User: The target is glutamine synthetase adenylyltransferase from the Pseudomonas syringae group.

Target: MAMLISAHLLAAPPRPSADLATCTRSATLLACNDVHGNSYSVATAGSTTWLKGYEVLDKRRWAQTNSRYGQLTFFTGLASDGEAWAGTVQRVGWTTITRVSSSSGTRSKITCSRLNGCR

Starting nanobody, numbered sequentially: QVQLVESGGGLVRPGGSLRLSCAASGSGFSFYSMGWYRQAPGKQRELVARIDIFGNTDYADSVKGRFTISRDNAKNAVYLQMNSLKPEDTAVYYCNAESARIPGVEYWGQGTQVTVSS

In silico complex, binder last:
């Protein structure tokens, strides 16, 4: 029996739904709104990615920056409710391991593998 | 969770063509960079082609000019058109989805066999 772990059950960055999204795309920006009014955007320059989001349910705005250095990625984020988070991604073969710590004291680990998805 | 299912593999003679398809299920396809990787027996997995969330493409040198990656965000699909196939293209081809939103989140398909032989 496969166990599914929702990203929303972990102390991870906000992950609003993008189902049935309407998007505007350019060479360096993707900005989307979903049918529920959530919005998110991604912009890239060099090895750095900037993300922003708005979550309708909690009226929560957030921003995150990801910086990739080879097999490691560092990321930090902040939300309008004062929550902050930081984490790392390590890539080993077919597997990624993501560790996140938040200002609420929560720590989480997500492992994504070829055969088992993300857990 | 995103599930990826590849199709379109098979046996083809040198010089022939195949078109691989990867169907994605789940939400947020527009926020995934998509890629095709391959692994031949006894060799390390290698990148074949990628297409990011902006539509920019990147190819392995060994396939430039012969392979074309494309995506259809409305159909949640990514494709690999493979022309002028050579025996050295023989491998299992895997679809990959890497989240641009959630660092470290990525998914793989189960793979589809491509065999180029006389």
């Amino acid at each position: 029996m496969a166990m599914l772990i929702s990203a929303h059950l972990l102390a991870a960055p906000p992950r609003p739904s993008a189902d049935l999204a309407t998007c505007t795309r350019s060479a360096t920006l993707l900005a989307c709104n979903d049918v529920h009014g959530n919005s998110y955007s991604v912009a890239t320059a060099g090895s750095t990615t900037w993300l922003k989001g708005y979550e309708v349910l909690d009226k929560r705005r957030w921003a995150q920056t990801n910086s990739r250095y080879g097999q490691l990625t560092f990321f930090t984020g902040l939300a309008s409710d004062g929550e902050a988070w930081a984490g790392t991604v390590q890539r080993v073969g077919w597997t990624t391991i993501t560790r996140v710590s938040s200002s609420s004291g929560t720590r989480s680990k997500i492992t994504c593998s070829r055969l088992n998805g993300c857990r | 969770q995103v599930q990826l299912v590849e199709s379109g593999g098979g046996l083809v003679r040198p010089g022939g063509s195949l078109r691989l398809s990867c169907a994605a299920s789940g939400s947020g396809f527009s926020f995934y960079s998509m890629g095709w990787y391959r692994q031949a027996p006894g060799k390390q997995r290698e990148l074949v082609a990628r297409i990011d969330i902006f539509g920019n493409t990147d190819y392995a040198d060994s396939v430039k000019g012969r392979f074309t990656i494309s995506r259809d965000n409305a159909k949640n699909a990514v494709y690999l058109q493979m022309n002028s196939l050579k025996p050295e293209d023989t491998a299992v081809y895997y679809c990959n989805a890497e989240s641009a939103r959630i660092p470290g989140v990525e998914y793989w398909g189960q793979g589809t066999q491509v065999t180029v032989s006389s």

Expert: All structures and binding effects here are model predictions, not measurements.

User: Binder F54, in CDR2, contacts target A27 through L30, A43 and T44; R101, in CDR3, touches target L51. Is binding impaired by F54M/R101L?

Expert: Not at all; predicted binding is enhanced, making this mutant the reference. M54 keeps only target A27 through L29, while L101 touches target P16 and L51. Leucine may suit those nonpolar neighbours better, though neither edit is isolated.

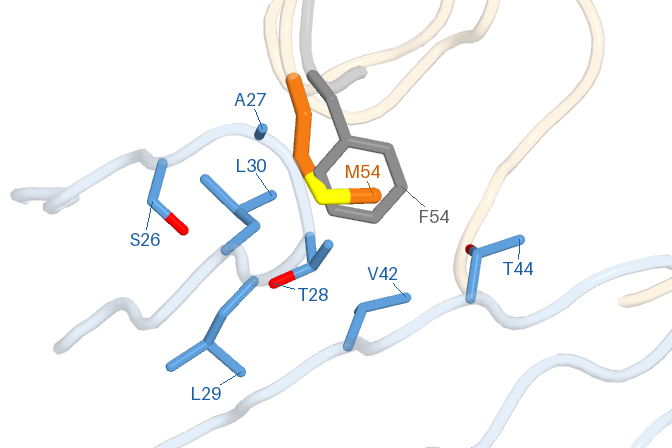
F54M near target A27 and L29, with the old side chain gray, the new orange and target residues blue. In every panel, a dashed line is a polar contact in that particular model; the text goes by what most predictions agree on, which may be fewer bonds.

User: In CDR3, I102 touches target R15, and Y107 target C118. Does I102L/Y107F enhance binding?

Expert: No, modelled binding is unaltered. Both contacts persist and L102 adds target P13, suggesting these similar side chains are interchangeable.

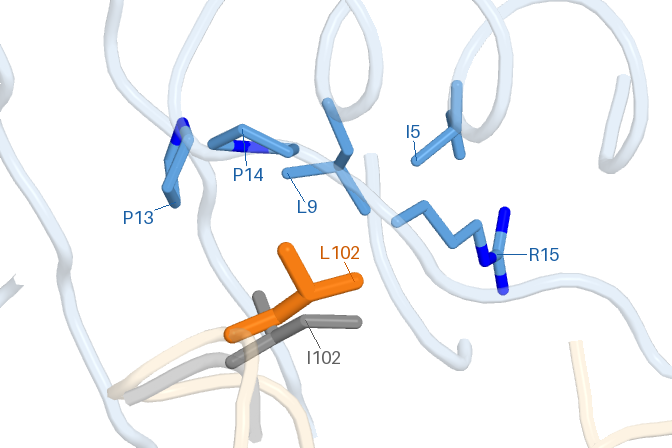
I102L near target P13 and R15.

User: How should I102V, shortening the side chain against target R15, rank?

Expert: Level with the reference in predicted binding. Valine still reaches R15, so the extra carbon seems dispensable.

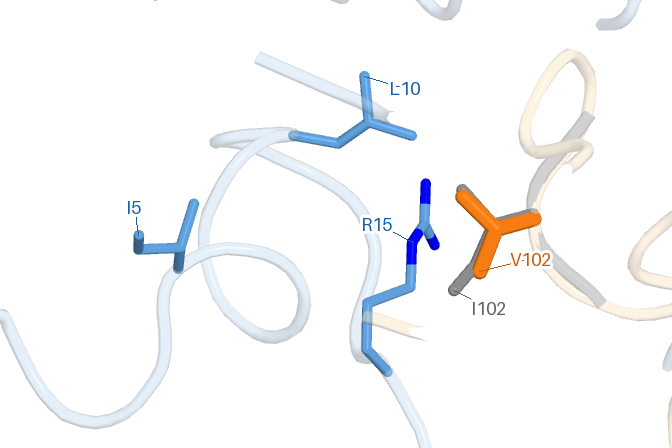
I102V near target R15.

User: S27, in CDR1, hydrogen-bonds to target D19. If S27N were the only difference, would binding remain the same?

Expert: Yes, it is expected to. N27 trades that bond for contact with target A18, apparently an even exchange.

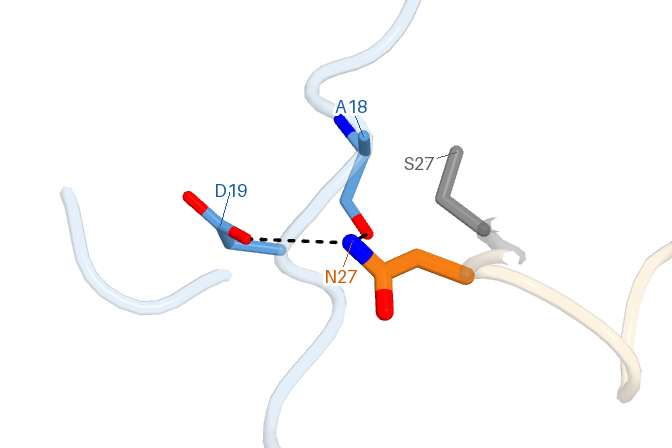
S27N near target A18 and D19.

User: Binder I53 touches target L30 and V42, its backbone bonding to target R25. E98, in CDR3, forms salt bridges with target R68 and R91. Does I53F/E98D disrupt association?

Expert: No, computed association is unaffected. F53 keeps isoleucine's contacts, while the shorter D98 only grazes target R91. Retaining the negative charge may suffice.

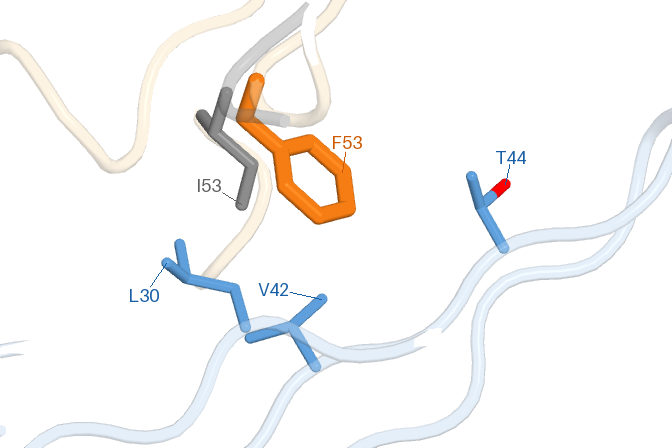
I53F near target L30 and V42.

User: Any binding penalty from I53T/E98Q, at those same contacts?

Expert: Yes, a large predicted penalty, and no reliable pose emerges. Losing hydrophobic bulk, losing the charge facing the target arginines, or both could be responsible.

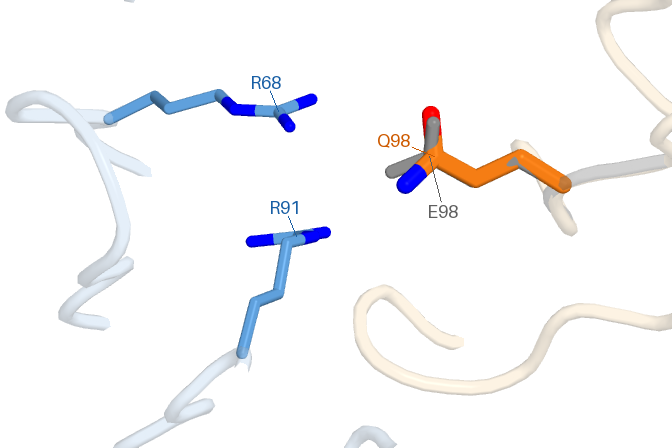
E98Q overlaid on the reference pose, near target R68 and R91.

User: Is binding impaired by S27G, which removes the side chain near target D19?

Expert: No, it's preserved in the model. G27 merely brushes target A18, so serine's hydrogen bond appears unimportant.

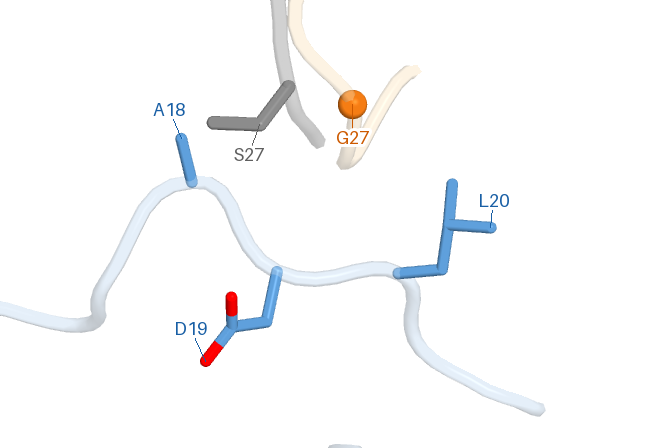
S27G near target A18 and D19.

User: Binder G28 has no consistent contact, while G104, in CDR3, bonds through its backbone to target T96. Does G28D/G104D enhance binding?

Expert: No, it reduces predicted binding. D104 forms a salt bridge with target R15 and touches V89 and T98, but the backbone bonds from binder positions 103 and 104 disappear. That loss may outweigh the gains, though G28D could contribute.

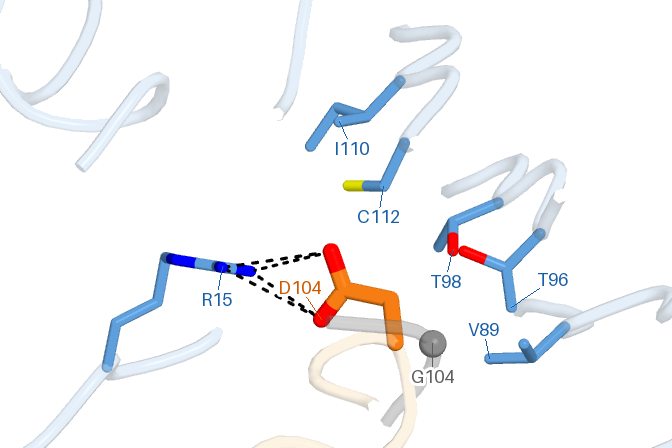
G104D near target R15, V89 and T98.

User: Binder S30 hydrogen-bonds to target R25, and M54 touches target A27 through L29. How should S30R/M54F rank?

Expert: Above the reference in predicted binding, so it takes over. R30 lies against target C23 and L30, and the restored F54 adds target L30, V42, A43 and T44. Broader packing from either edit plausibly outweighs the lost bonds to target R25.

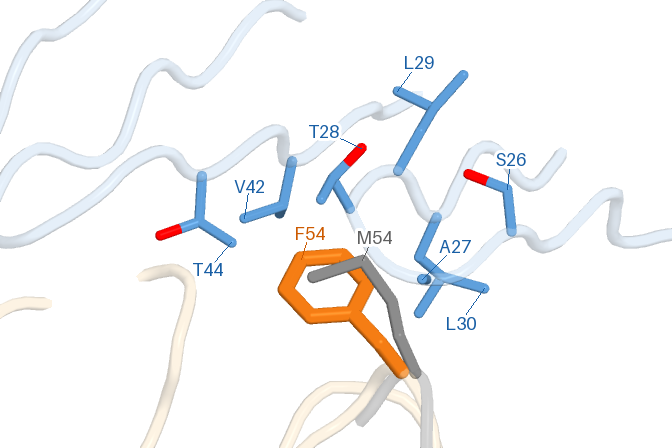
M54F near target L30, V42 and T44.

User: Binder A100 grazes target L51 and N66, and I102 touches target R15. If A100Q/I102D were the only difference, would binding remain the same?

Expert: No, predicted binding would fall sharply. Without a trustworthy pose, contacts cannot explain it; glutamine's bulk or aspartate's charge might fit poorly.

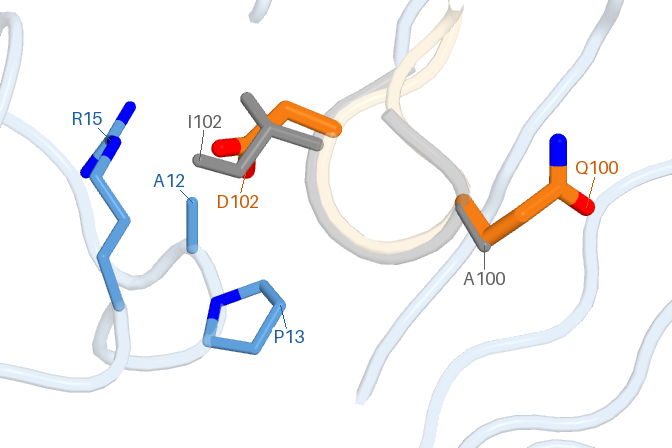
A100Q/I102D overlaid on the reference pose, near target P13 and R15.

User: Binder F31 rests on target L20, L30, C32, Y40 and V42, and G104 bonds to target T96. Does F31V/G104T disrupt association?

Expert: Yes, modelled association is weakened. V31 touches only target A18, and T104 meets target V89 and T98 but loses its backbone bond. Either loss could matter.

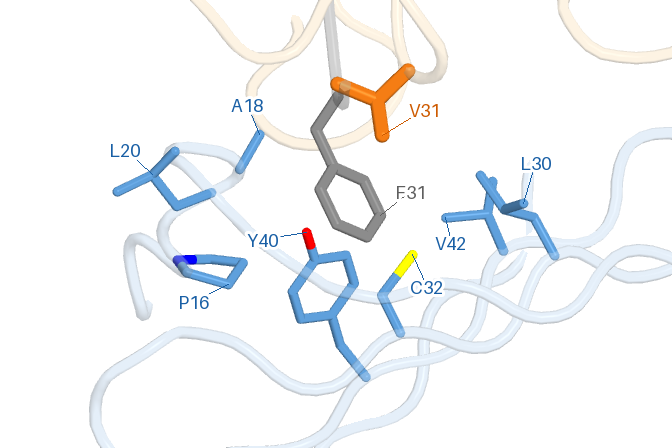
F31V near target A18, L30 and Y40.

User: E106, in CDR3, lies against target T96. Any binding penalty from E106Q?

Expert: None; it's a predicted bonus, and this mutant becomes the reference. Q106 keeps that contact, and both it and framework W108 hydrogen-bond to the backbone of target W94. Binder Q39 also gains contact with that tryptophan. The likely reason is that an amide can donate a hydrogen bond, which a carboxylate cannot.

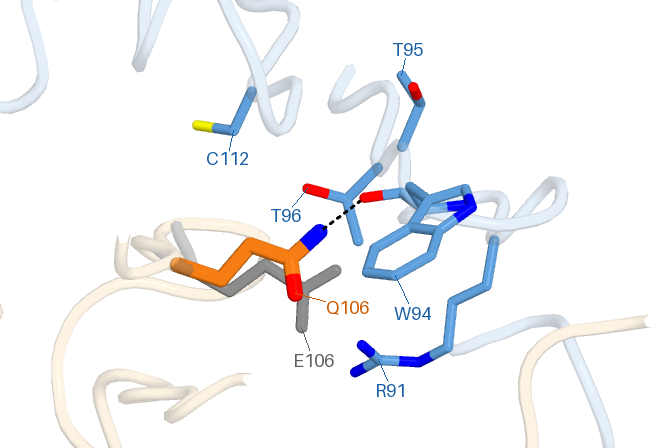
E106Q near target W94 and T96.

User: Binder G28 skims target P16, and L101 touches target P14, Y40 and L51. Is binding impaired by G28T/L101F?

Expert: Yes, predicted binding is impaired. T28 meets target A18 and F101 spreads onto target S41 and V42, while binder F31 loses target Y40. The two phenylalanines may compete, but neither edit is isolated.

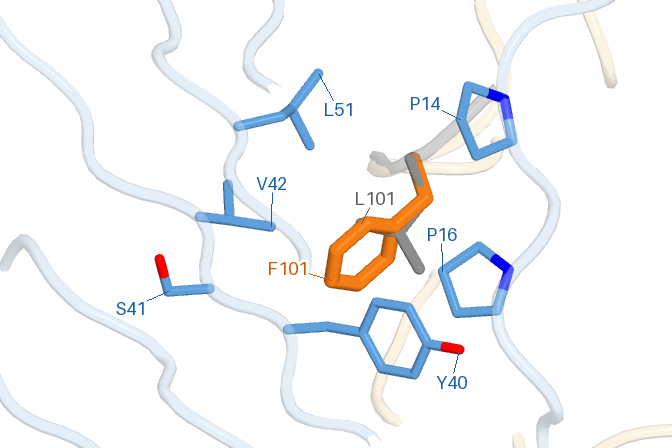
L101F near target Y40, S41 and V42.

User: Binder S27 also skims target P16. Does S27E/L101F enhance binding?

Expert: No, computed binding is unaltered. E27 touches target A18, while F101 reaches target W62 and bonds through its backbone to Q64. Phenylalanine thus seems tolerable, with the earlier penalty depending on its partner edit.

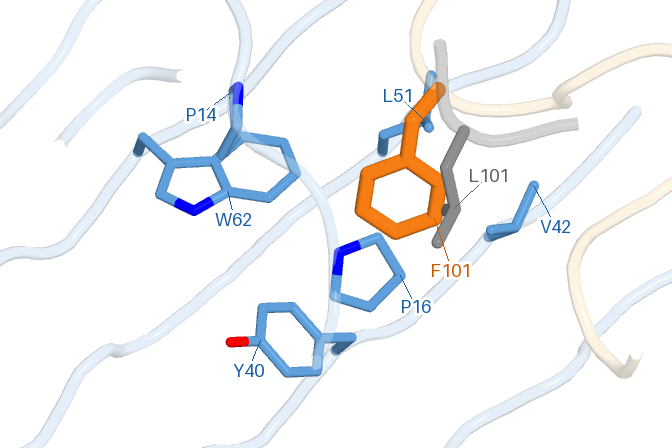
L101F near target Y40, L51 and W62.

User: Binder I102 now touches target P14, and G104 bonds to target T96. How should I102M/G104S rank?

Expert: Far below the reference in predicted binding. M102 hardly reaches target L9 and L10. S104 keeps its bond, but binder P103 and Q106 lose theirs to target T98 and W94, suggesting a shifted CDR3.

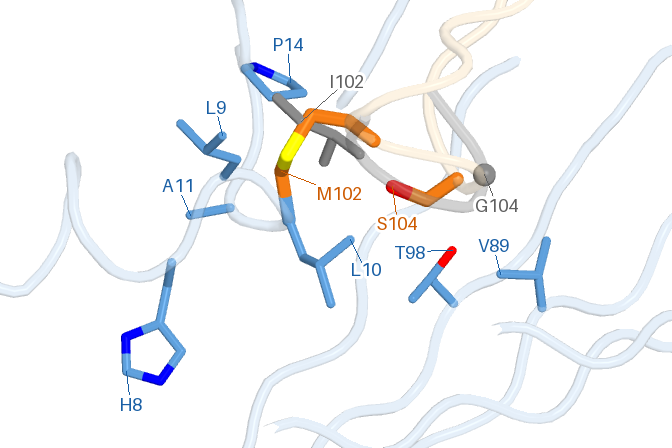
I102M/G104S near target L9, L10 and T98.

User: Binder G28 skims target P16, while F31 covers target P16, L30, C32, Y40 and V42. If G28D/F31G were the only difference, would binding remain the same?

Expert: Yes, according to the model. G31 gives up nearly all that packing, but D28 meets target L20, and binder Q106 gains bonds to target T96 and C112. These may compensate, or the ring may matter less than its contacts suggest.

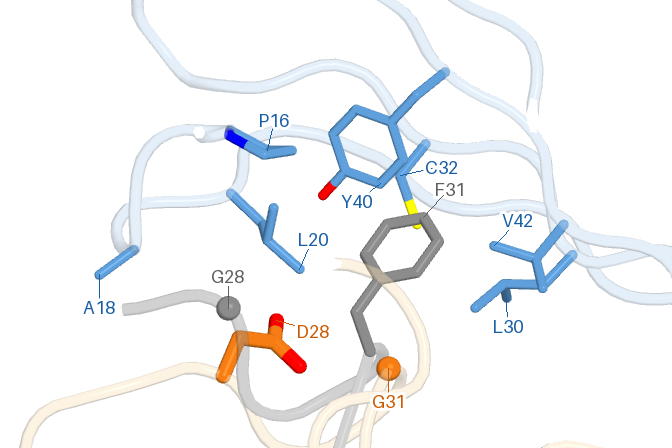
G28D/F31G near target L20, L30 and Y40.

User: Does G104M alone, at the backbone bond to target T96, disrupt association?

Expert: Yes, predicted association is severely disrupted. M104 keeps that bond and touches target T73 and V89, yet binder P103 and Q106 again lose their bonds. A side chain here probably keeps CDR3 from settling along the target strand.

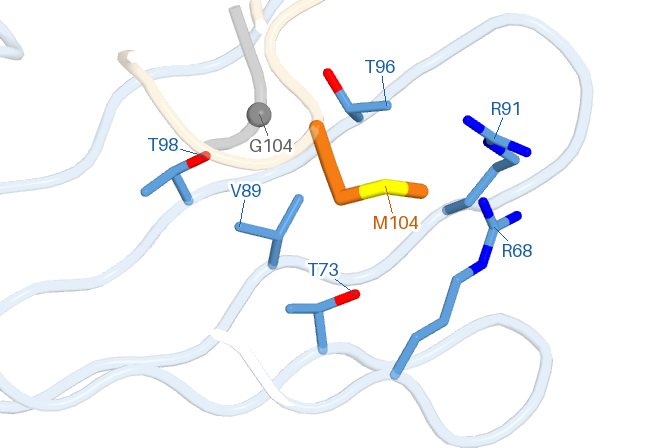
G104M near target T73, V89 and T96.

User: Any binding penalty from F31W, enlarging the ring on the patch around target L30 and Y40?

Expert: None predicted, and no bonus either. W31 touches the same target residues, so its extra size apparently adds little.

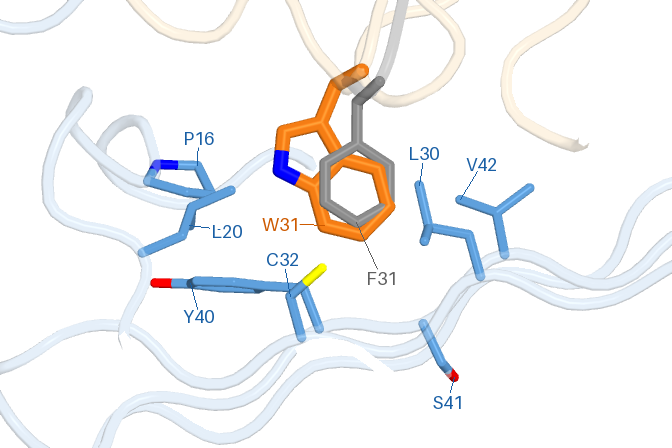
F31W near target L30, C32 and Y40.

User: Which design is best overall?

Expert: The S30R/R101L/E106Q mutant, with a confidently modelled interface and far better predicted binding than the start.

Sequence: QVQLVESGGGLVRPGGSLRLSCAASGSGFRFYSMGWYRQAPGKQRELVARIDIFGNTDYADSVKGRFTISRDNAKNAVYLQMNSLKPEDTAVYYCNAESALIPGVQYWGQGTQVTVSS

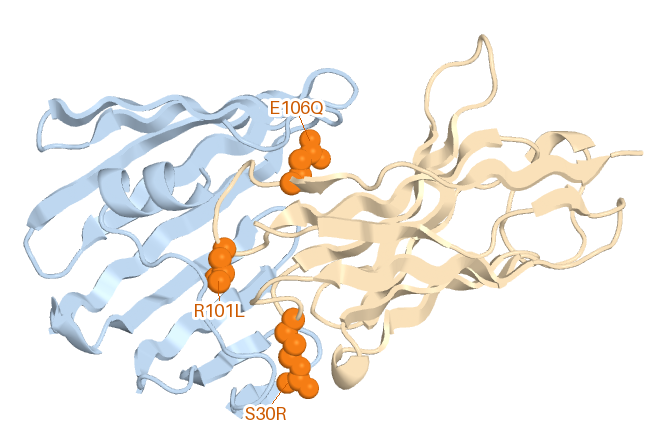
The final complex, with the target pale blue, the binder pale orange and the S30R/R101L/E106Q side chains as orange spheres.

User: What does this target want from a binder?

Expert: The predictions favor a CDR3 hydrogen-bonded along target W94 to T98, using the backbones of P103 and G104 and an amide at 106. E106Q is the only gain shown by a lone edit. Framework Q39, R45, Y94 and W108 surround target W94, though their importance is untested.

They also favor nonpolar packing around target L30, V42 and L51, supplied by binder I53, aromatic F54, L101 and probably the stem of R30, with an acid at binder position 98 facing target R91. That evidence comes from paired edits. Binder position 27 is permissive, 31 accepts tryptophan or, alongside G28D, glycine, and 102 accepts branched hydrophobic residues.

Above all, the predictions argue against replacing G104: every mutant doing so fares worse, even when it adds contacts. They also disfavor the polar pairs I53T/E98Q and A100Q/I102D.